# Fitting a minibinder to the edge of a plant ACT-like domain

The starting design was a 77-residue minibinder that laid a strand and a helix against its target, the ACT-like domain-containing sequence of a bHLH transcription factor from the plant family Lythraceae. All structures and binding effects here were computed, and would need experiments to confirm them.

Target: MDKVRGSSIVLGALLLYIHKLKLKLAALTRDYCTLYATNRQLLKYTRLLKMSQSQVRVEKIGNVARPSFRVRVMCEKRGGRLVPILEAFEKMGLNIMQASVSCDRMFAMEAIAVAAAQEQPPAATAVTQALLEAIK

Starting design: NDDDDNYFEFVQDKKHKIRIYIKSPGGSEEVMEKAKRELRKFQKALKKAKSEEEKSKAIQKFLRKIGRLMDELYDAQ

The two are predicted to dock like this:
Amino acid sequence: MDKVRGSSIVLGALLLYIHKLKLKLAALTRDYCTLYATNRQLLKYTRLLKMSQSQVRVEKIGNVARPSFRVRVMCEKRGGRLVPILEAFEKMGLNIMQASVSCDRMFAMEAIAVAAAQEQPPAATAVTQALLEAIK
Amino acid sequence: NDDDDNYFEFVQDKKHKIRIYIKSPGGSEEVMEKAKRELRKFQKALKKAKSEEEKSKAIQKFLRKIGRLMDELYDAQ
């Protein structure tokens, strides 16, 4: 009786401890699933933010006597992208010699342009500002 | 995935490389036919051009036409 009763008390304590561990495991599993789902939502949101970001890079190349520009524009795919960029090139007196236009997931343009025979070719920073304004 | 109807690529020479890639699965065939017509006009203008300035003007005219077609493509809802 006493040995069986002592064994019952120990077994009862172990079963209670096992039950507590099962509850902890269930809670941790729930937290893991919540964190996993939250992380997936944050990754999705980060991708959407990157797709909405606009980038303009302008590199001045060639000799000082005839400055050329390598231009790269990346921005959200929508109407009103290429034409305003071309108008900016025209206003700055830049002649496009090469161009690559891609419209897959984003609008992307790379061009090589040469300053026309003018008194004052634009600075690279002026080209950057004009192109940023064109893709607003 | 291998056949995108709404893209084309054109290379004239090393100085005047033009590449256009527009992906729009199920896009407008009318827009693509207009783009092909503008490409033919551009090719003719480029052959007639005798100076770098005339070639650049032909390039910019062509890109402007393509830009207007892209506006039609992306503004159609």

The binder's second strand paired with a target strand, with backbone hydrogen bonds running from K17, R19, Y21 and K23 to target A99, V101 and C103. Alongside it, the binder's second helix rested on target L86 and I96, formed salt bridges through R64, and reached the target's K77–G80 loop. Each candidate was built on and compared with the best design so far, the incumbent.

## The paired strand

The first candidate, K23L, pushed predicted binding downward. Leucine still leaned on target D104, but the backbone hydrogen bond to target C103 disappeared. A side chain can evidently matter to a bond made by the main chain.

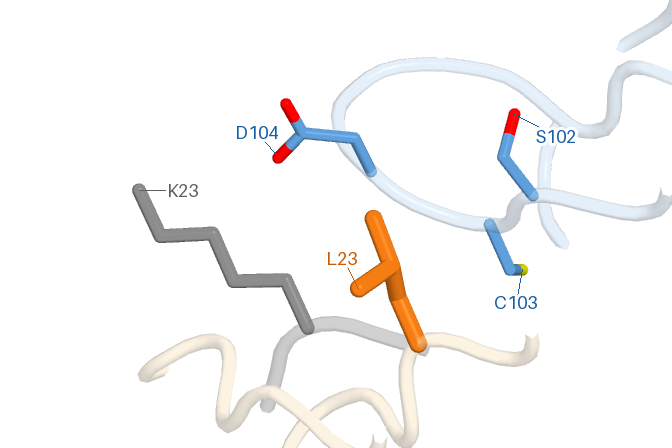
K23L beside target S102, C103 and D104, with the old side chain gray, the new one orange and target residues blue. These views use one predicted model apiece and draw its polar contacts as dashes; only those that persist from model to model count as bonds in the text.

With H16F, Y21T and K23L engineered in, the binder was predicted to be a looser partner. F16 kept histidine's contact with target M97, but positions 21 and 23 both lost their backbone bonds to target C103, suggesting that this end of the pairing had frayed.

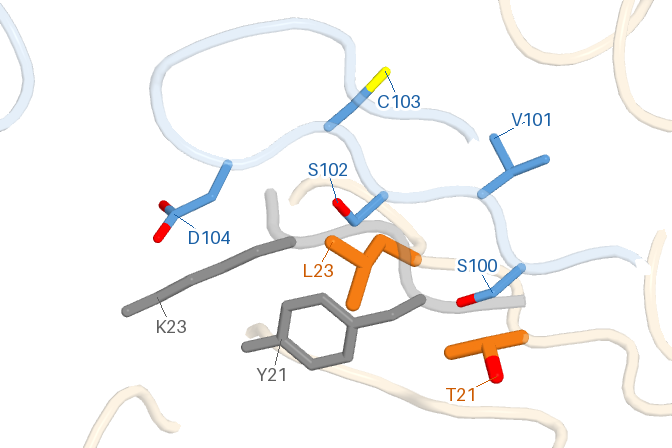
Y21T and K23L along target S100–D104, with the old binder laid onto the new pose.

## The helix and its neighbors

Introduced together, I18V, Q60L and Y74I produced a gain in predicted binding, and this candidate became the incumbent. Position 60 traded a hydrogen bond to the backbone of target I96 for packing against target L86, which binder R64 now also touched. I74 kept target K77 and R78 while exchanging C103 for G79, and the smaller V18 only grazed target A99. Better hydrophobic cover for L86 is a plausible reason, though no edit was tested alone.

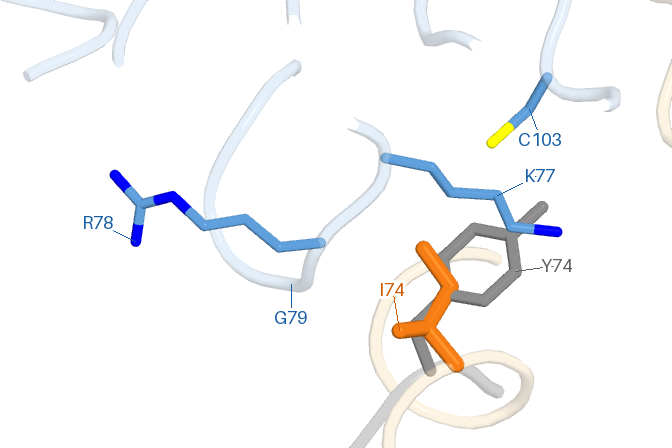
Y74I among target K77, R78, G79 and C103.

With D5I, H16F and L60A, the modelled complex seemed about as tightly bound, so the incumbent stayed. Position 5 had no lasting target contact, F16 remained on target M97, and A60 nearly lost target L86. New bonds from binder K17 to target M97 and binder E52 to target R66 may have compensated.

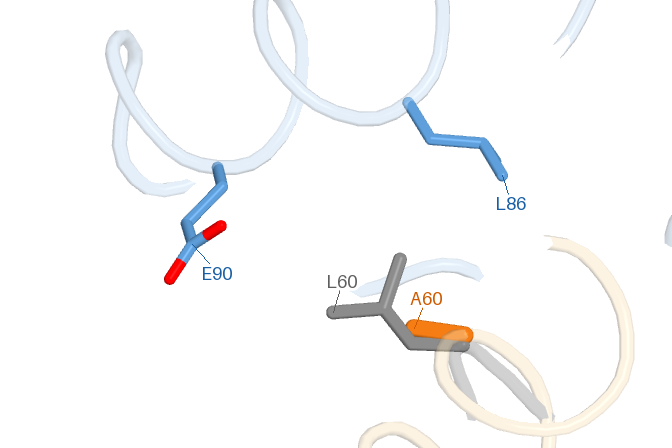
L60A near target L86 and E90.

The combination of L60E, L63V and I74L pushed predicted binding far downward. The old residues had covered target L86, I96, A99 and the K77–G79 loop, but the candidate could not be placed reliably, leaving no new contacts to interpret. A negative charge near hydrophobic L86 and acidic E90 on the target was one possible culprit.

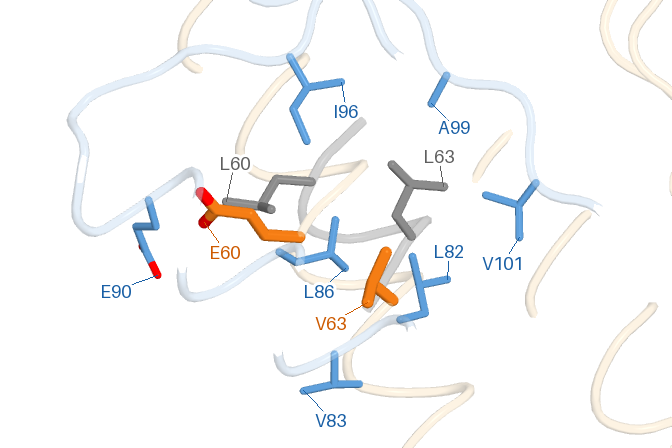
L63V and L60E near target L86, E90 and I96, with the candidate laid onto the earlier design's pose.

## Where strand and helix meet the target

Given I20V, K23N and M70L, the binder was predicted to be an essentially unchanged partner, and the edits were dropped. V20 drew back from target V101, while L70 kept target C103 but lost V101 and F107. Unlike leucine earlier, asparagine at 23 preserved the backbone bond to C103.

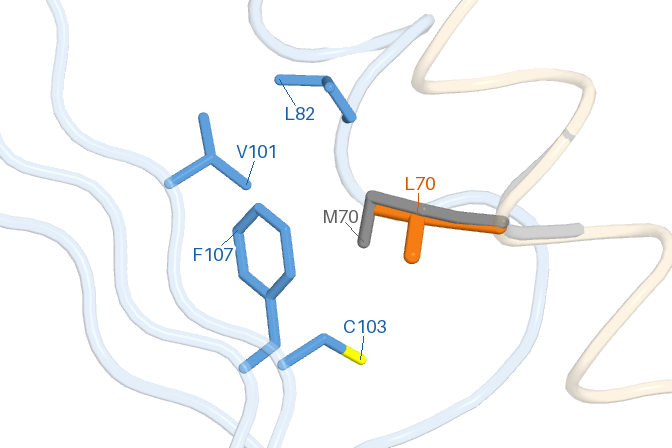
M70L beside target L82, V101, C103 and F107.

Introduced into the incumbent, K15I, Y21I and D75A produced no net change in computed binding and were not kept. I21 held its backbone bonds to target V101 and C103 without tyrosine's packing on S102 and D104. Position 15 lost a backbone bond to target Q98, and position 75 had no steady contact either way.

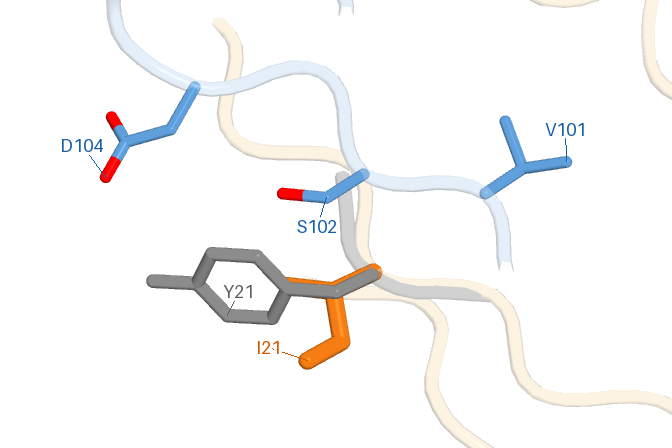
Y21I beside target V101, S102 and D104.

With V18W, I20W and G67F, the modelled complex seemed far more loosely bound. F67 reached target L82, L86 and M109, and W18 met target M97, but W20 lost target V101 and the pose shifted. Binder N6 and F8 now paired with the target strand, while binder K17 lost its bond to target A99. The added bulk probably could not fit the original arrangement.

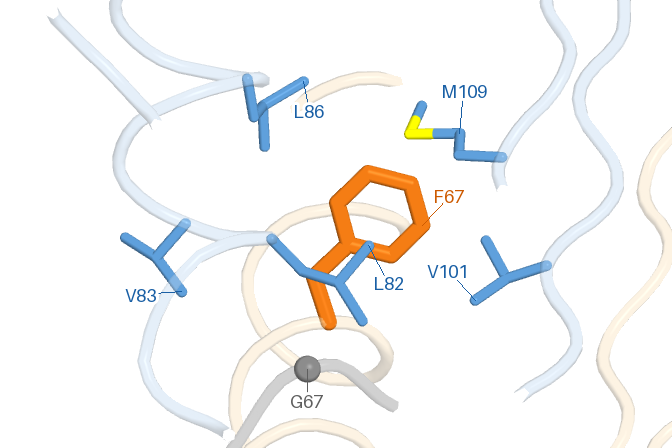
G67F among target L82, V83, L86, V101 and M109.

## The loop leading into the strand

Basically, K14G, L60I and Q77S left predicted binding where it was, and the incumbent stood. G14 gave up a backbone bond to target Q98, I60 moved from target L86 to E90 and I96, and position 77 stayed out of the interface. Elsewhere, new polar contacts came with lost packing on target I96 and M97.

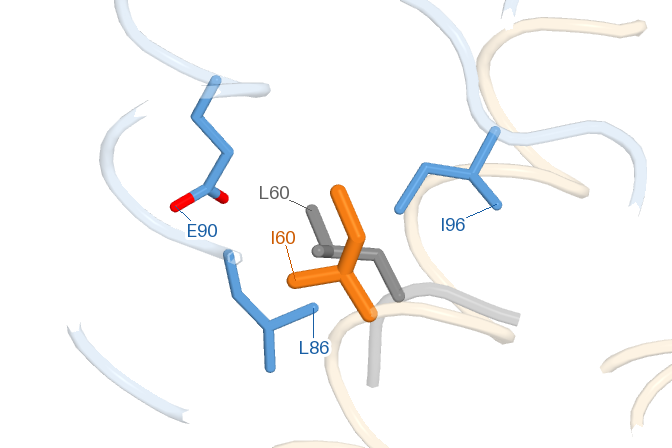
L60I near target L86, E90 and I96.

With K14G alone engineered in, the binder was predicted to be a tighter partner, and it became the incumbent. Position 14 let go of target Q98, while binder K17 gained a backbone bond to target M97. Glycine's flexibility may have let the strand pairing extend. That bond had also appeared in candidates with no gain, however, so the contacts explain the result only partly.

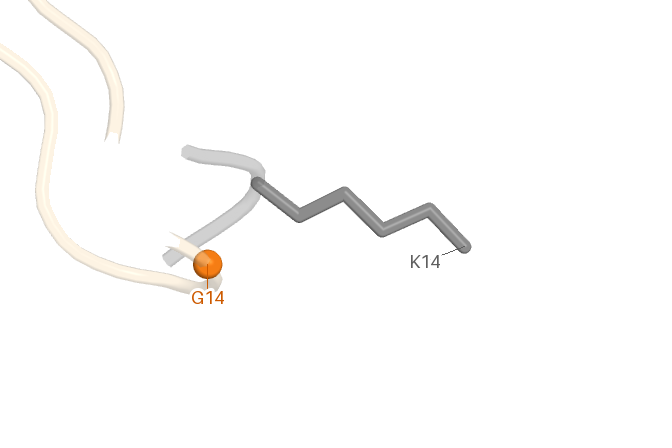
K14G, with the old binder laid onto the new pose and no target residue close enough to draw.

## Along the strand and across the helix face

Added to this incumbent, D5I, Y21T and S28A produced a loss in predicted binding. Positions 5 and 28 made no steady target contact. T21 kept its backbone bonds and shifted its packing from target D104 to S102, but binder I22 and K23 lost their packing and backbone bond, respectively, with target C103. Fraying again seemed a likely cause.

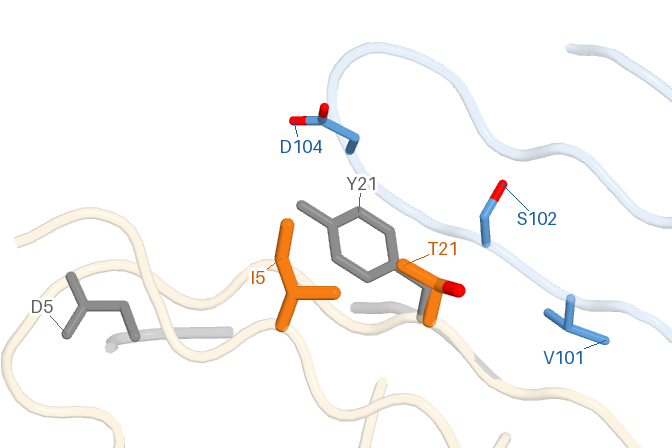
Y21T and D5I, shown with target V101, S102 and D104.

With H16A, L63F and R64M, the modelled complex seemed more loosely bound. F63 reached beyond target L86 to A99 and V101, but M64 could not keep arginine's salt bridge to target E90. A16 scarcely touched target M97, and binder K15 and K17 lost backbone bonds to target Q98 and M97. These losses may have outweighed the extra packing.

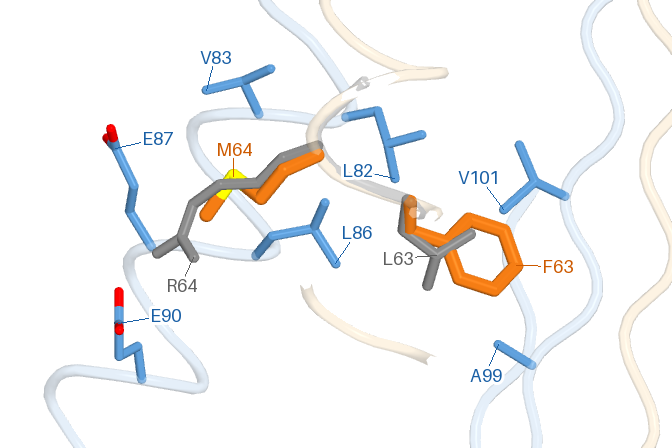
L63F and R64M among target L86, E87, E90, A99 and V101.

On its own, H16F moved predicted binding neither up nor down and was not adopted. Phenylalanine lay against target M97 as histidine had, suggesting that either ring suited the methionine.

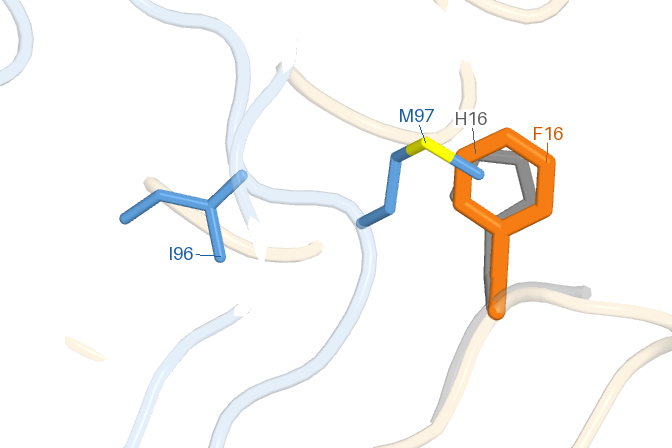
H16F beside target I96 and M97.

When K23L was engineered into the current incumbent, the binder was again predicted to be a looser partner. Contact with target D104 survived, but the backbone bond to target C103 went, as did binder I22's packing there. A polar side chain may settle better beside the acidic D104 and so keep the backbone in place.

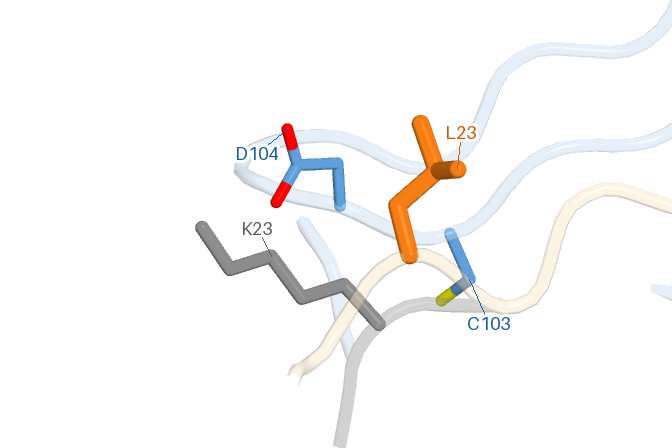
K23L beside target C103 and D104.

Introduced together, K15S, K17Q and D71S produced a loss in computed binding. S15 largely withdrew from target M97 and Q98, and Q17 kept its backbone bonds but no longer rested on Q98. On the helix, S71 lost aspartate's hydrogen bond to the backbone of target G80. Any of these could have contributed.

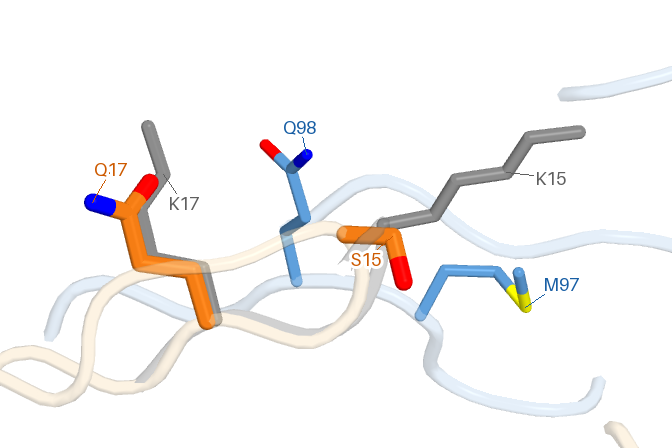
K17Q and K15S beside target M97 and Q98.

With Y21I alone, the modelled complex seemed just as tightly bound, and the incumbent remained. I21 kept its backbone bonds and exchanged target D104 for S102, much as threonine had. This time, though, binder K23 held its bond to target C103, which may explain the difference.

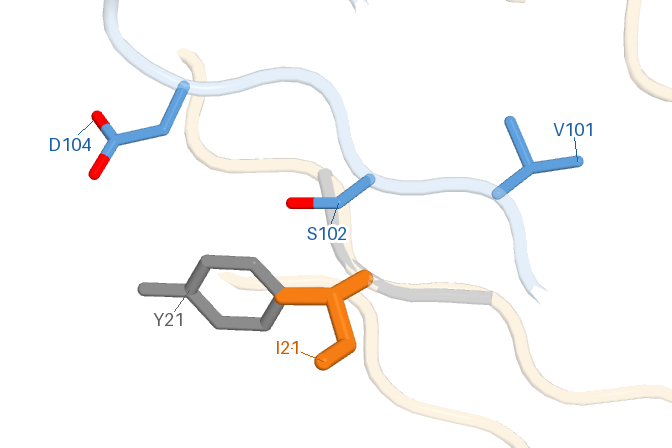
Y21I near target V101, S102 and D104.

## What this target wants

The best design overall carried K14G, I18V, Q60L and Y74I. It had a confidently modelled interface and was predicted to bind better than the start.

Final design: NDDDDNYFEFVQDGKHKVRIYIKSPGGSEEVMEKAKRELRKFQKALKKAKSEEEKSKAILKFLRKIGRLMDELIDAQ

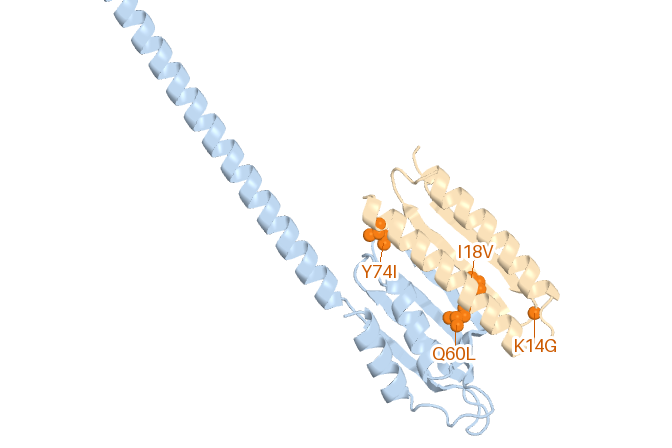
The whole final complex, with the target pale blue, the binder pale orange and the side chains that differ from the start as orange spheres.

The predictions favored continuous backbone pairing from binder positions 17, 19, 21 and 23 to target M97, A99, V101 and C103. Glycine at 14 helped in the loop leading into that strand. Position 16 accepted histidine or phenylalanine, and position 21 tyrosine or isoleucine, whereas both candidates with threonine at 21 fared worse, each with other edits. Position 23 appeared to need a polar residue, such as lysine or asparagine, beside target D104.

On the binder's helix, the favored design put hydrophobic L60 and L63 over target L86, M70 against target C103 and F107, and I74 against the target's K77–G79 loop. Positive R64 paired with target E90, and negative D71 bonded to the backbone of target G80. None of these helix positions was tested alone, and alanine or isoleucine at 60 was tolerated in combinations.

The predictions argued most directly against leucine at 23. The largest predicted losses came from crowding positions 18, 20 and 67 with aromatic rings all at once, and from combining glutamate at 60 with valine at 63 and leucine at 74.